# Designing a nanobody against a Marinobacter DUF3846 protein

The target was a DUF3846 domain-containing protein from Marinobacter.

Target sequence: MTNPERTAILIDPAKRTVTEVPYDGTSARFKELTGSERMEATPVINAGPGGRLDEEGFYIEGENLFEGYQYDDSILYDGDALFEHFSFFRFPLYPELVAGPVLIAGVDQDGKSCAPGITAADLQKHITWLGMSPA

Starting nanobody, numbered sequentially along the chain: QVQLQESGGGLVQSGGSLRLSCAASRNISGFDAFGWYRQAPGNQRELVASILSGGGTRYVDSVKGRFTISRDIAENTVYLQMNSLNPEDTAVYYCKGILLENLIVSEYWGKGTQVTVSS

This is the structural model for those sequences.
Amino acid sequence: MTNPERTAILIDPAKRTVTEVPYDGTSARFKELTGSERMEATPVINAGPGGRLDEEGFYIEGENLFEGYQYDDSILYDGDALFEHFSFFRFPLYPELVAGPVLIAGVDQDGKSCAPGITAADLQKHITWLGMSPA
Amino acid sequence: QVQLQESGGGLVQSGGSLRLSCAASRNISGFDAFGWYRQAPGNQRELVASILSGGGTRYVDSVKGRFTISRDIAENTVYLQMNSLNPEDTAVYYCKGILLENLIVSEYWGKGTQVTVSS
């Protein structure tokens, strides 16, 4: 942990960017950075390329693309985004379709936000940006 | 071409229950997500409940504990079980499916089914 209180990774599928941004751990800053009305958190998982769920919807661990990474960060997101946004992506830290911007942030031993254990540059290499069919 | 068709709406007294069905013209296991929306007169259409391909569900606060979204792969149908209905639940209810194919996300809507809750 090199800068535990001040940084998260913003994935913005509308701009197709992955950037390190200042983040204070608050829902207000999340909403400012993402334009979202709601904030929820879920742990990252090792889904590997293409996402990994079995026929019953249970997580299947994927190929580890990030040597040394402990998979102990969180995805901060808007829980309604899949139904409200028109920009989408997939990435190896989550097994399903992702919509709209999200933050990746670390969580320290006290449960507070800190810098994630992965870099924006490494994460960007494995994002699949998706299109949207016209009406 | 994908088609969604809702059924199960109708008139029910306050405190009653209804189950809405959304039948799809292709296998629902291939969809990335389904959502139920509702639209009351004079209001915008709003998401009520959603289910992801992995089985995760989400509800707006006004229906939590009363409504349950589910799917049955064998019947090829998505359901919305609505319990403890009140007049504020009166609306046209729509099913939406979200499908990723060939790096393109598509949305499909049903035509809606009316739910009316009398006092």
């Amino acid at each position: 942990m090199t800068n535990p209180e001040r940084t998260a990774i913003l994935i913005d599928p509308a701009k197709r960017t992955v950037t390190e941004v200042p983040y204070d751990g608050t829902s207000a800053r999340f909403k400012e950075l993402t334009g979202s009305e709601r904030m929820e958190a879920t742990p990252v998982i090792n889904a590997g390329p293409g996402g990994r769920l079995d026929e019953e919807g249970f997580y299947i661990e994927g190929e580890n693309l990030f040597e040394g990474y402990q998979y102990d960060d969180s995805i901060l997101y808007d829980g309604d985004a899949l139904f409200e946004h028109f920009s989408f992506f997939r990435f190896p830290l989550y097994p399903e379709l992702v919509a709209g911007p999200v933050l990746i942030a670390g969580v320290d031993q006290d449960g507070k936000s800190c810098a994630p254990g992965i870099t924006a540059a490494d994460l960007q290499k494995h994002i699949t940006w998706l299109g949207m069919s016209p009406a | 071409q994908v088609q969604l068709q809702e059924s199960g709406g109708g008139l029910v007294q306050s405190g009653g229950s209804l189950r809405l069905s959304c039948a799809a013209s292709r296998n629902i296991s291939g969809f990335d997500a389904f959502g139920w929306y509702r639209q009351a007169p004079g209001n915008q259409r709003e998401l009520v409940a959603s289910i992801l391909s992995g089985g995760g569900t989400r509800y707006v606060d006004s229906v939590k504990g009363r409504f349950t979204i589910s799917r049955d792969i064998a019947e090829n149908t998505v359901y919305l079980q609505m319990n403890s209905l009140n007049p504020e639940d009166t609306a046209v209810y729509y099913c939406k499916g979200i499908l990723l194919e060939n790096l393109i996300v598509s949305e499909y809507w049903g035509k809606g089914t009316q739910v009316t809750v009398s006092s």

All structures and effects described here were computed from models of the interface, not measured.

## Trial 1: p.Leu103Ser

Leu103, in the binder's CDR3, packed against target Leu130 and shared a backbone hydrogen bond with Gly131. Carrying p.Leu103Ser, the binder was essentially unchanged in predicted binding, and the starting design remained the current lead. Serine only grazed those residues. Binder Ile104 also lost contact with Gly131 and Met132, while binder Val105 picked up Met132. The leucine side chain seemed dispensable.

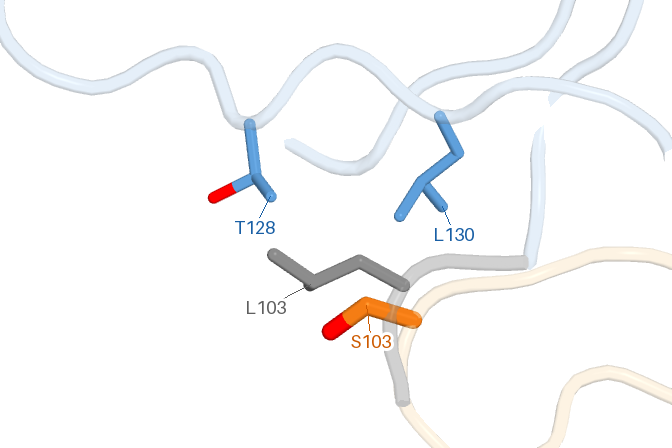
Close-up of p.Leu103Ser near target Thr128 and Leu130, with the old side chain gray, the new one orange and target residues blue. In every panel, a dashed line is a polar contact in that particular model; the text goes by what most predictions agree on, which may be fewer bonds.

## Trial 2: p.Gly54Val and p.Ile104Thr

The backbone of Gly54, in CDR2, hydrogen-bonded to target Glu96, while Ile104, in CDR3, lay against target Gly131, Met132 and Ser133. The double variant's predicted affinity decreased, and both edits were dropped. Val54 kept the bond and added packing on Glu96, but Thr104 lost Gly131. Threonine may have offered too little nonpolar surface, or branched valine may have strained the loop; the two effects could not be separated.

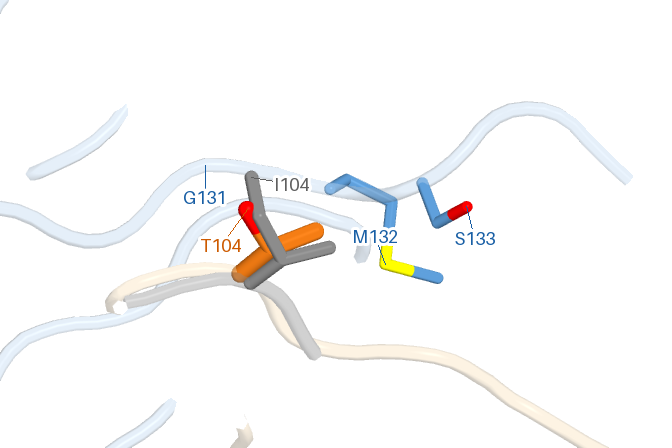
Close-up of p.Ile104Thr with target Gly131, Met132 and Ser133.

## Trial 3: p.Gly35Ser

Consider p.Gly35Ser, at a CDR1 glycine that made only glancing contact with target Phe83. Relative to the current lead, predicted affinity was sharply lowered, and glycine stayed. The variant could not be placed reliably on the target. Binder Ala33, Tyr37, Leu47, Ser50 and Ile98 all surrounded Phe83, so glycine's lack of a side chain probably left room for the ring.

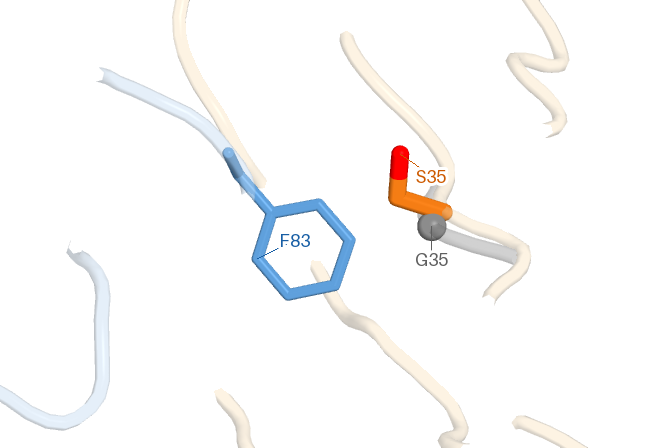
Close-up of p.Gly35Ser with target Phe83.

## Trial 4: p.Leu103Tyr

This edit put an aromatic ring in place of the CDR3 leucine that rested on target Leu130. Introducing p.Leu103Tyr raised predicted affinity, and the variant became the current lead. Tyrosine kept the Leu130 contact and the backbone bond to Gly131, and also reached target Thr128. That extra contact did not by itself establish the cause of the gain.

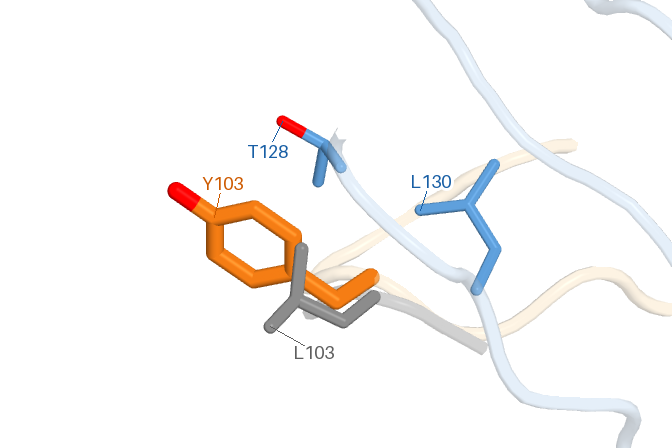
Close-up of p.Leu103Tyr with target Thr128 and Leu130.

## Trial 5: p.Tyr103Glu

Binder Tyr103 lay across target Thr128 and Leu130. Its replacement, p.Tyr103Glu, was classed as affinity-neutral in the predictions, so tyrosine was retained. Glutamate touched both residues and preserved the backbone bond to Gly131. Its methylene groups may have supplied the packing while the charge stayed exposed to water.

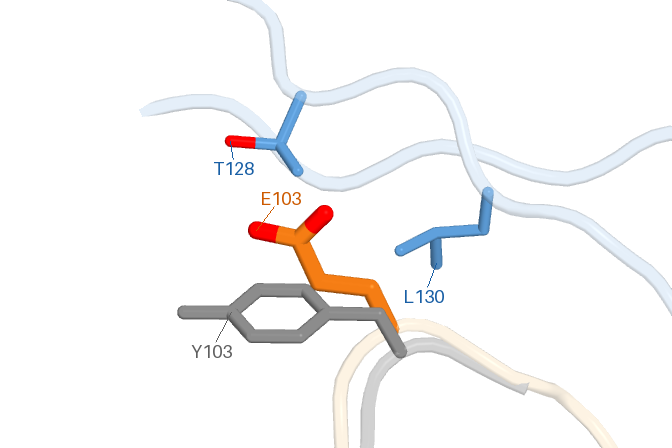
Close-up of p.Tyr103Glu with target Thr128 and Leu130.

## Trial 6: p.Ser53Leu and p.Ser106His

Ser53, in CDR2, hydrogen-bonded to target Glu96, and Ser106, in CDR3, just brushed target Ser133. Together, p.Ser53Leu and p.Ser106His were neutral for predicted binding, and neither was kept. Leu53 had no hydroxyl to offer but bonded to Glu96 through its backbone, while His106 packed against Ser133 and hydrogen-bonded to it. A loss and a gain may have cancelled, or both may have been minor.

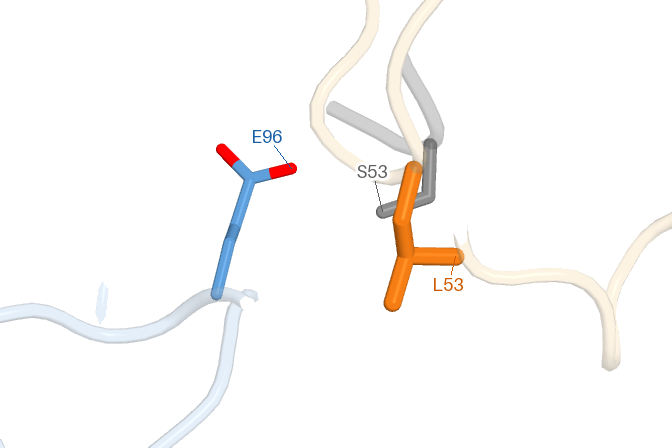
Close-up of p.Ser53Leu with target Glu96.

## Trial 7: p.Arg58Glu

Arg58, in CDR2, formed salt bridges with target Glu40 and Asp80, packed on Gly79 and hydrogen-bonded to its backbone. Carrying p.Arg58Glu, the binder was severely impaired in predicted binding, and the edit was discarded. Glutamate found no stable partner, and the nanobody adopted a different pose. Reversing the charge removed the salt bridges and probably added repulsion from the two acids.

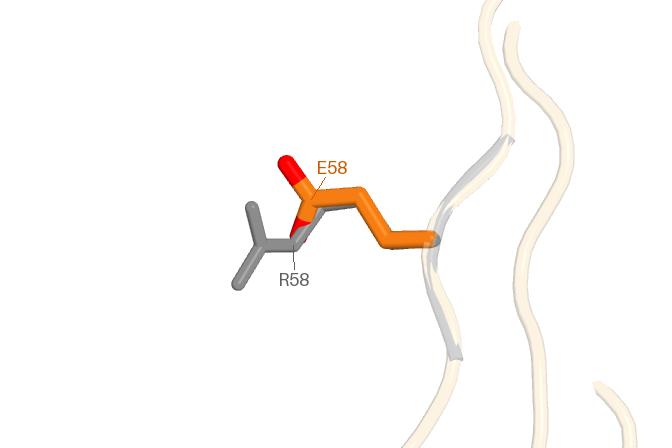
Close-up of p.Arg58Glu, with the earlier binder superimposed on the variant and no target residue near enough to draw.

## Trial 8: p.Glu107Leu

Glu107, in CDR3, rested against target Met132 without forming a salt bridge. The p.Glu107Leu variant's predicted affinity increased, making it the current lead. Leucine packed against target Phe86. A nonpolar side chain likely suited this phenylalanine and methionine neighborhood better than a carboxylate, which is costly to shield from water without a partner.

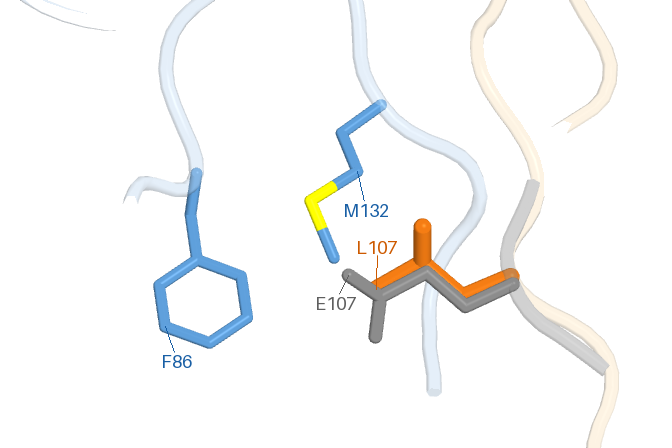
Close-up of p.Glu107Leu with target Phe86 and Met132.

## Trial 9: p.Ile98Thr

Consider p.Ile98Thr, at a CDR3 residue packed against Leu82 and Phe83 in a target helix. Predicted affinity fell far below that of the current lead, so isoleucine stayed. Threonine lost both contacts and only skimmed target Leu97, and binder Tyr37 lost its hydrogen bond to the Phe83 backbone. The smaller, more polar residue probably loosened the whole pocket around Phe83.

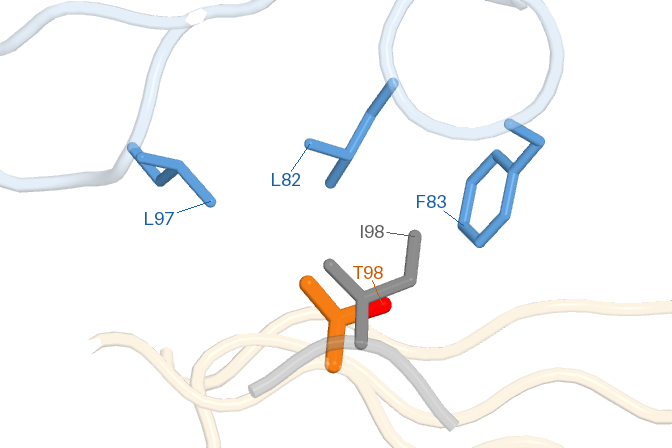
Close-up of p.Ile98Thr with target Leu82, Phe83 and Leu97.

## Trial 10: p.Arg58Asn and p.Tyr103Asp

Binder Arg58 engaged target Glu40, Gly79 and Asp80, while binder Tyr103 covered Thr128 and Leu130. Introducing p.Arg58Asn with p.Tyr103Asp greatly lowered predicted affinity, and the pair was rejected. Asn58 managed only a hydrogen bond to Asp80. Asp103 lost Thr128 but kept Leu130 and the backbone bond to Gly131. Since position 103 had tolerated glutamate, the missing salt bridges were the likelier cause, though neither edit was tested alone.

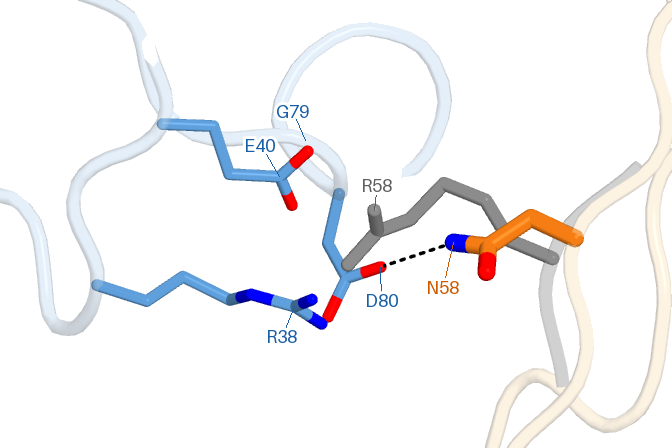
Close-up of p.Arg58Asn with target Arg38, Glu40, Gly79 and Asp80.

## Trial 11: p.Leu100Tyr

In the current lead, Leu100 of CDR3 packed against target Arg90 and Leu130. The predictions classed p.Leu100Tyr as strongly affinity-reducing, and leucine was retained. Tyrosine kept both contacts and added target Leu97, so the contacts did not explain the loss. The rigid ring may have been too bulky for the space.

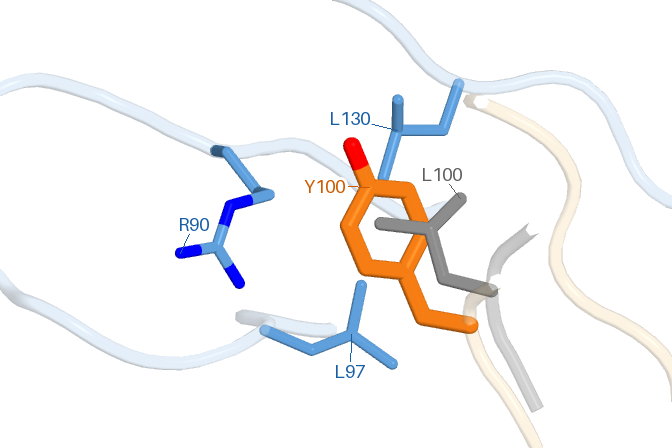
Close-up of p.Leu100Tyr with target Arg90, Leu97 and Leu130.

## Trial 12: p.Arg58Ser

Here a small, uncharged residue replaced the binder arginine that bridged target Glu40 and Asp80. The p.Arg58Ser edit was unfavorable for predicted binding and was not adopted. Serine made no lasting contact with the target. The penalty was milder than with glutamate, suggesting that losing arginine's reach and charge was costly and that a negative charge cost more still.

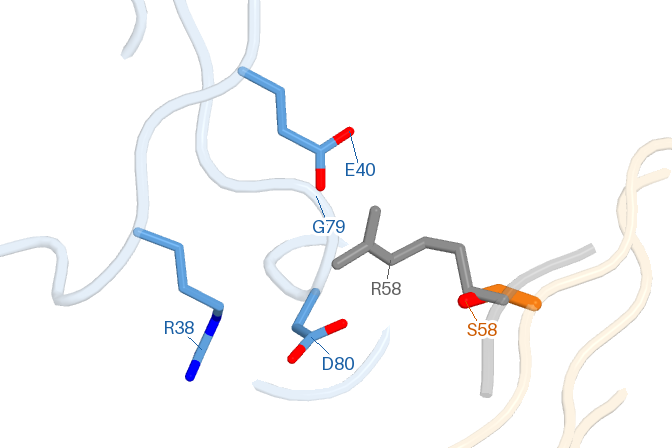
Close-up of p.Arg58Ser with target Arg38, Glu40, Gly79 and Asp80.

## Trial 13: p.Ser50Asp

Ser50, in CDR2, sat against target Phe83. Carrying p.Ser50Asp, the binder was heavily impaired in predicted binding, and serine stayed. Aspartate held no consistent contact. Binder Ala33 lost its packing on Phe83, Tyr37 its bond to that residue's backbone, and Arg58 its salt bridge to Glu40. A new salt bridge from binder Asp32 to target Arg90 did not compensate. A charge beside the aromatic ring probably unseated this part of the interface.

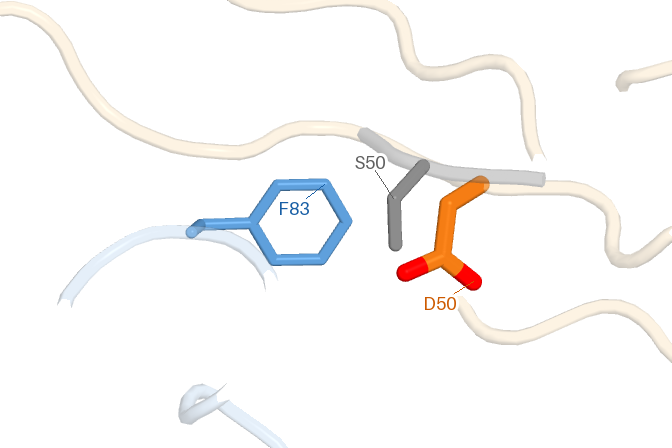
Close-up of p.Ser50Asp with target Phe83.

## Trial 14: p.Tyr103Ala

This edit reduced the binder side chain lying on target Thr128 and Leu130 to a methyl group. The p.Tyr103Ala variant's predicted affinity was maintained, and the current lead kept its tyrosine. Alanine preserved only the backbone bond to Gly131. Side-chain packing here therefore seemed to matter little, leaving tyrosine's earlier advantage over leucine without a clear explanation.

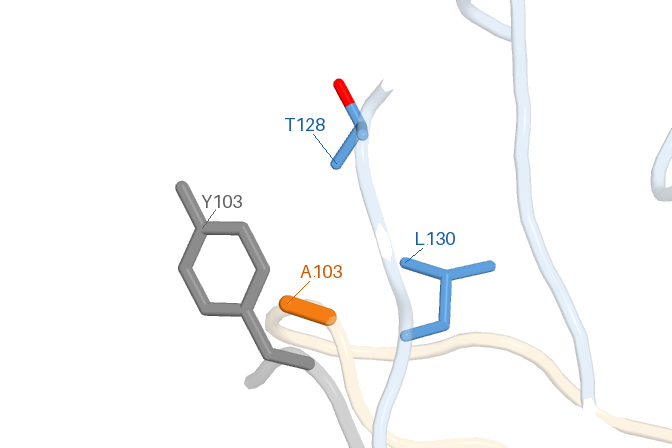
Close-up of p.Tyr103Ala with target Thr128 and Leu130.

## Trial 15: p.Leu52Arg and p.Gly54Arg

Consider p.Leu52Arg and p.Gly54Arg, both in CDR2, where Leu52 packed on target Glu96 and Gly54 bonded to it through the backbone. Predicted affinity was raised, and the variant became the current lead. Binder Arg52 formed a salt bridge with Glu96 and packed on both it and Leu82. Binder Arg54 kept the backbone bond and lay against Pro95 and Glu96, while binder Asp32 gained a salt bridge to target Arg90. Long, positive side chains plausibly suited this acidic loop, but neither edit could be credited alone.

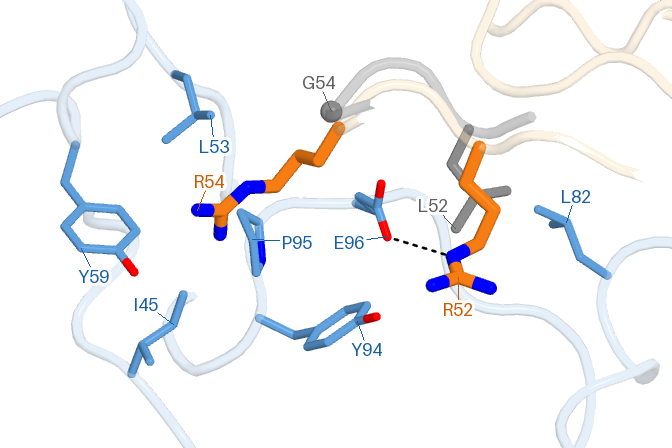
Close-up of p.Leu52Arg and p.Gly54Arg with target residues including Leu82, Pro95 and Glu96.

## The final design

The best design carried p.Leu52Arg, p.Gly54Arg, p.Leu103Tyr and p.Glu107Leu. Its interface was modelled with confidence, and its predicted binding was far better than that of the starting nanobody.

Final sequence: QVQLQESGGGLVQSGGSLRLSCAASRNISGFDAFGWYRQAPGNQRELVASIRSRGGTRYVDSVKGRFTISRDIAENTVYLQMNSLNPEDTAVYYCKGILLENYIVSLYWGKGTQVTVSS

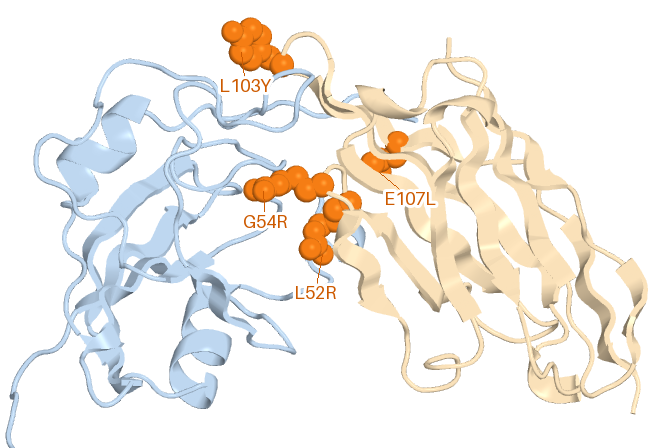
The whole final complex, with the target pale blue, the binder pale orange and side chains that differ from the start shown as orange spheres.

## What the target wants from a binder

The predictions favored a snug, uncharged pocket for target Phe83: glycine at binder position 35, a small neutral residue at 50 and hydrophobic isoleucine at 98, with Tyr37 bonding to the target backbone. They also favored positive charge facing the target's acids, namely arginine at binder position 58 for Glu40 and Asp80, and the arginine pair at 52 and 54 near Glu96.

In CDR3, the preferred designs paired their backbone with target Gly131 and Ser133 through positions 103 and 105, and placed leucine at 100 against Leu130 and at 107 against Phe86 and Met132. Position 103 accepted varied side chains.

The changes to avoid, according to the predictions, were crowding or adding polarity to the Phe83 pocket, replacing binder Arg58 (especially with an acid), and putting a bulky ring at binder position 100.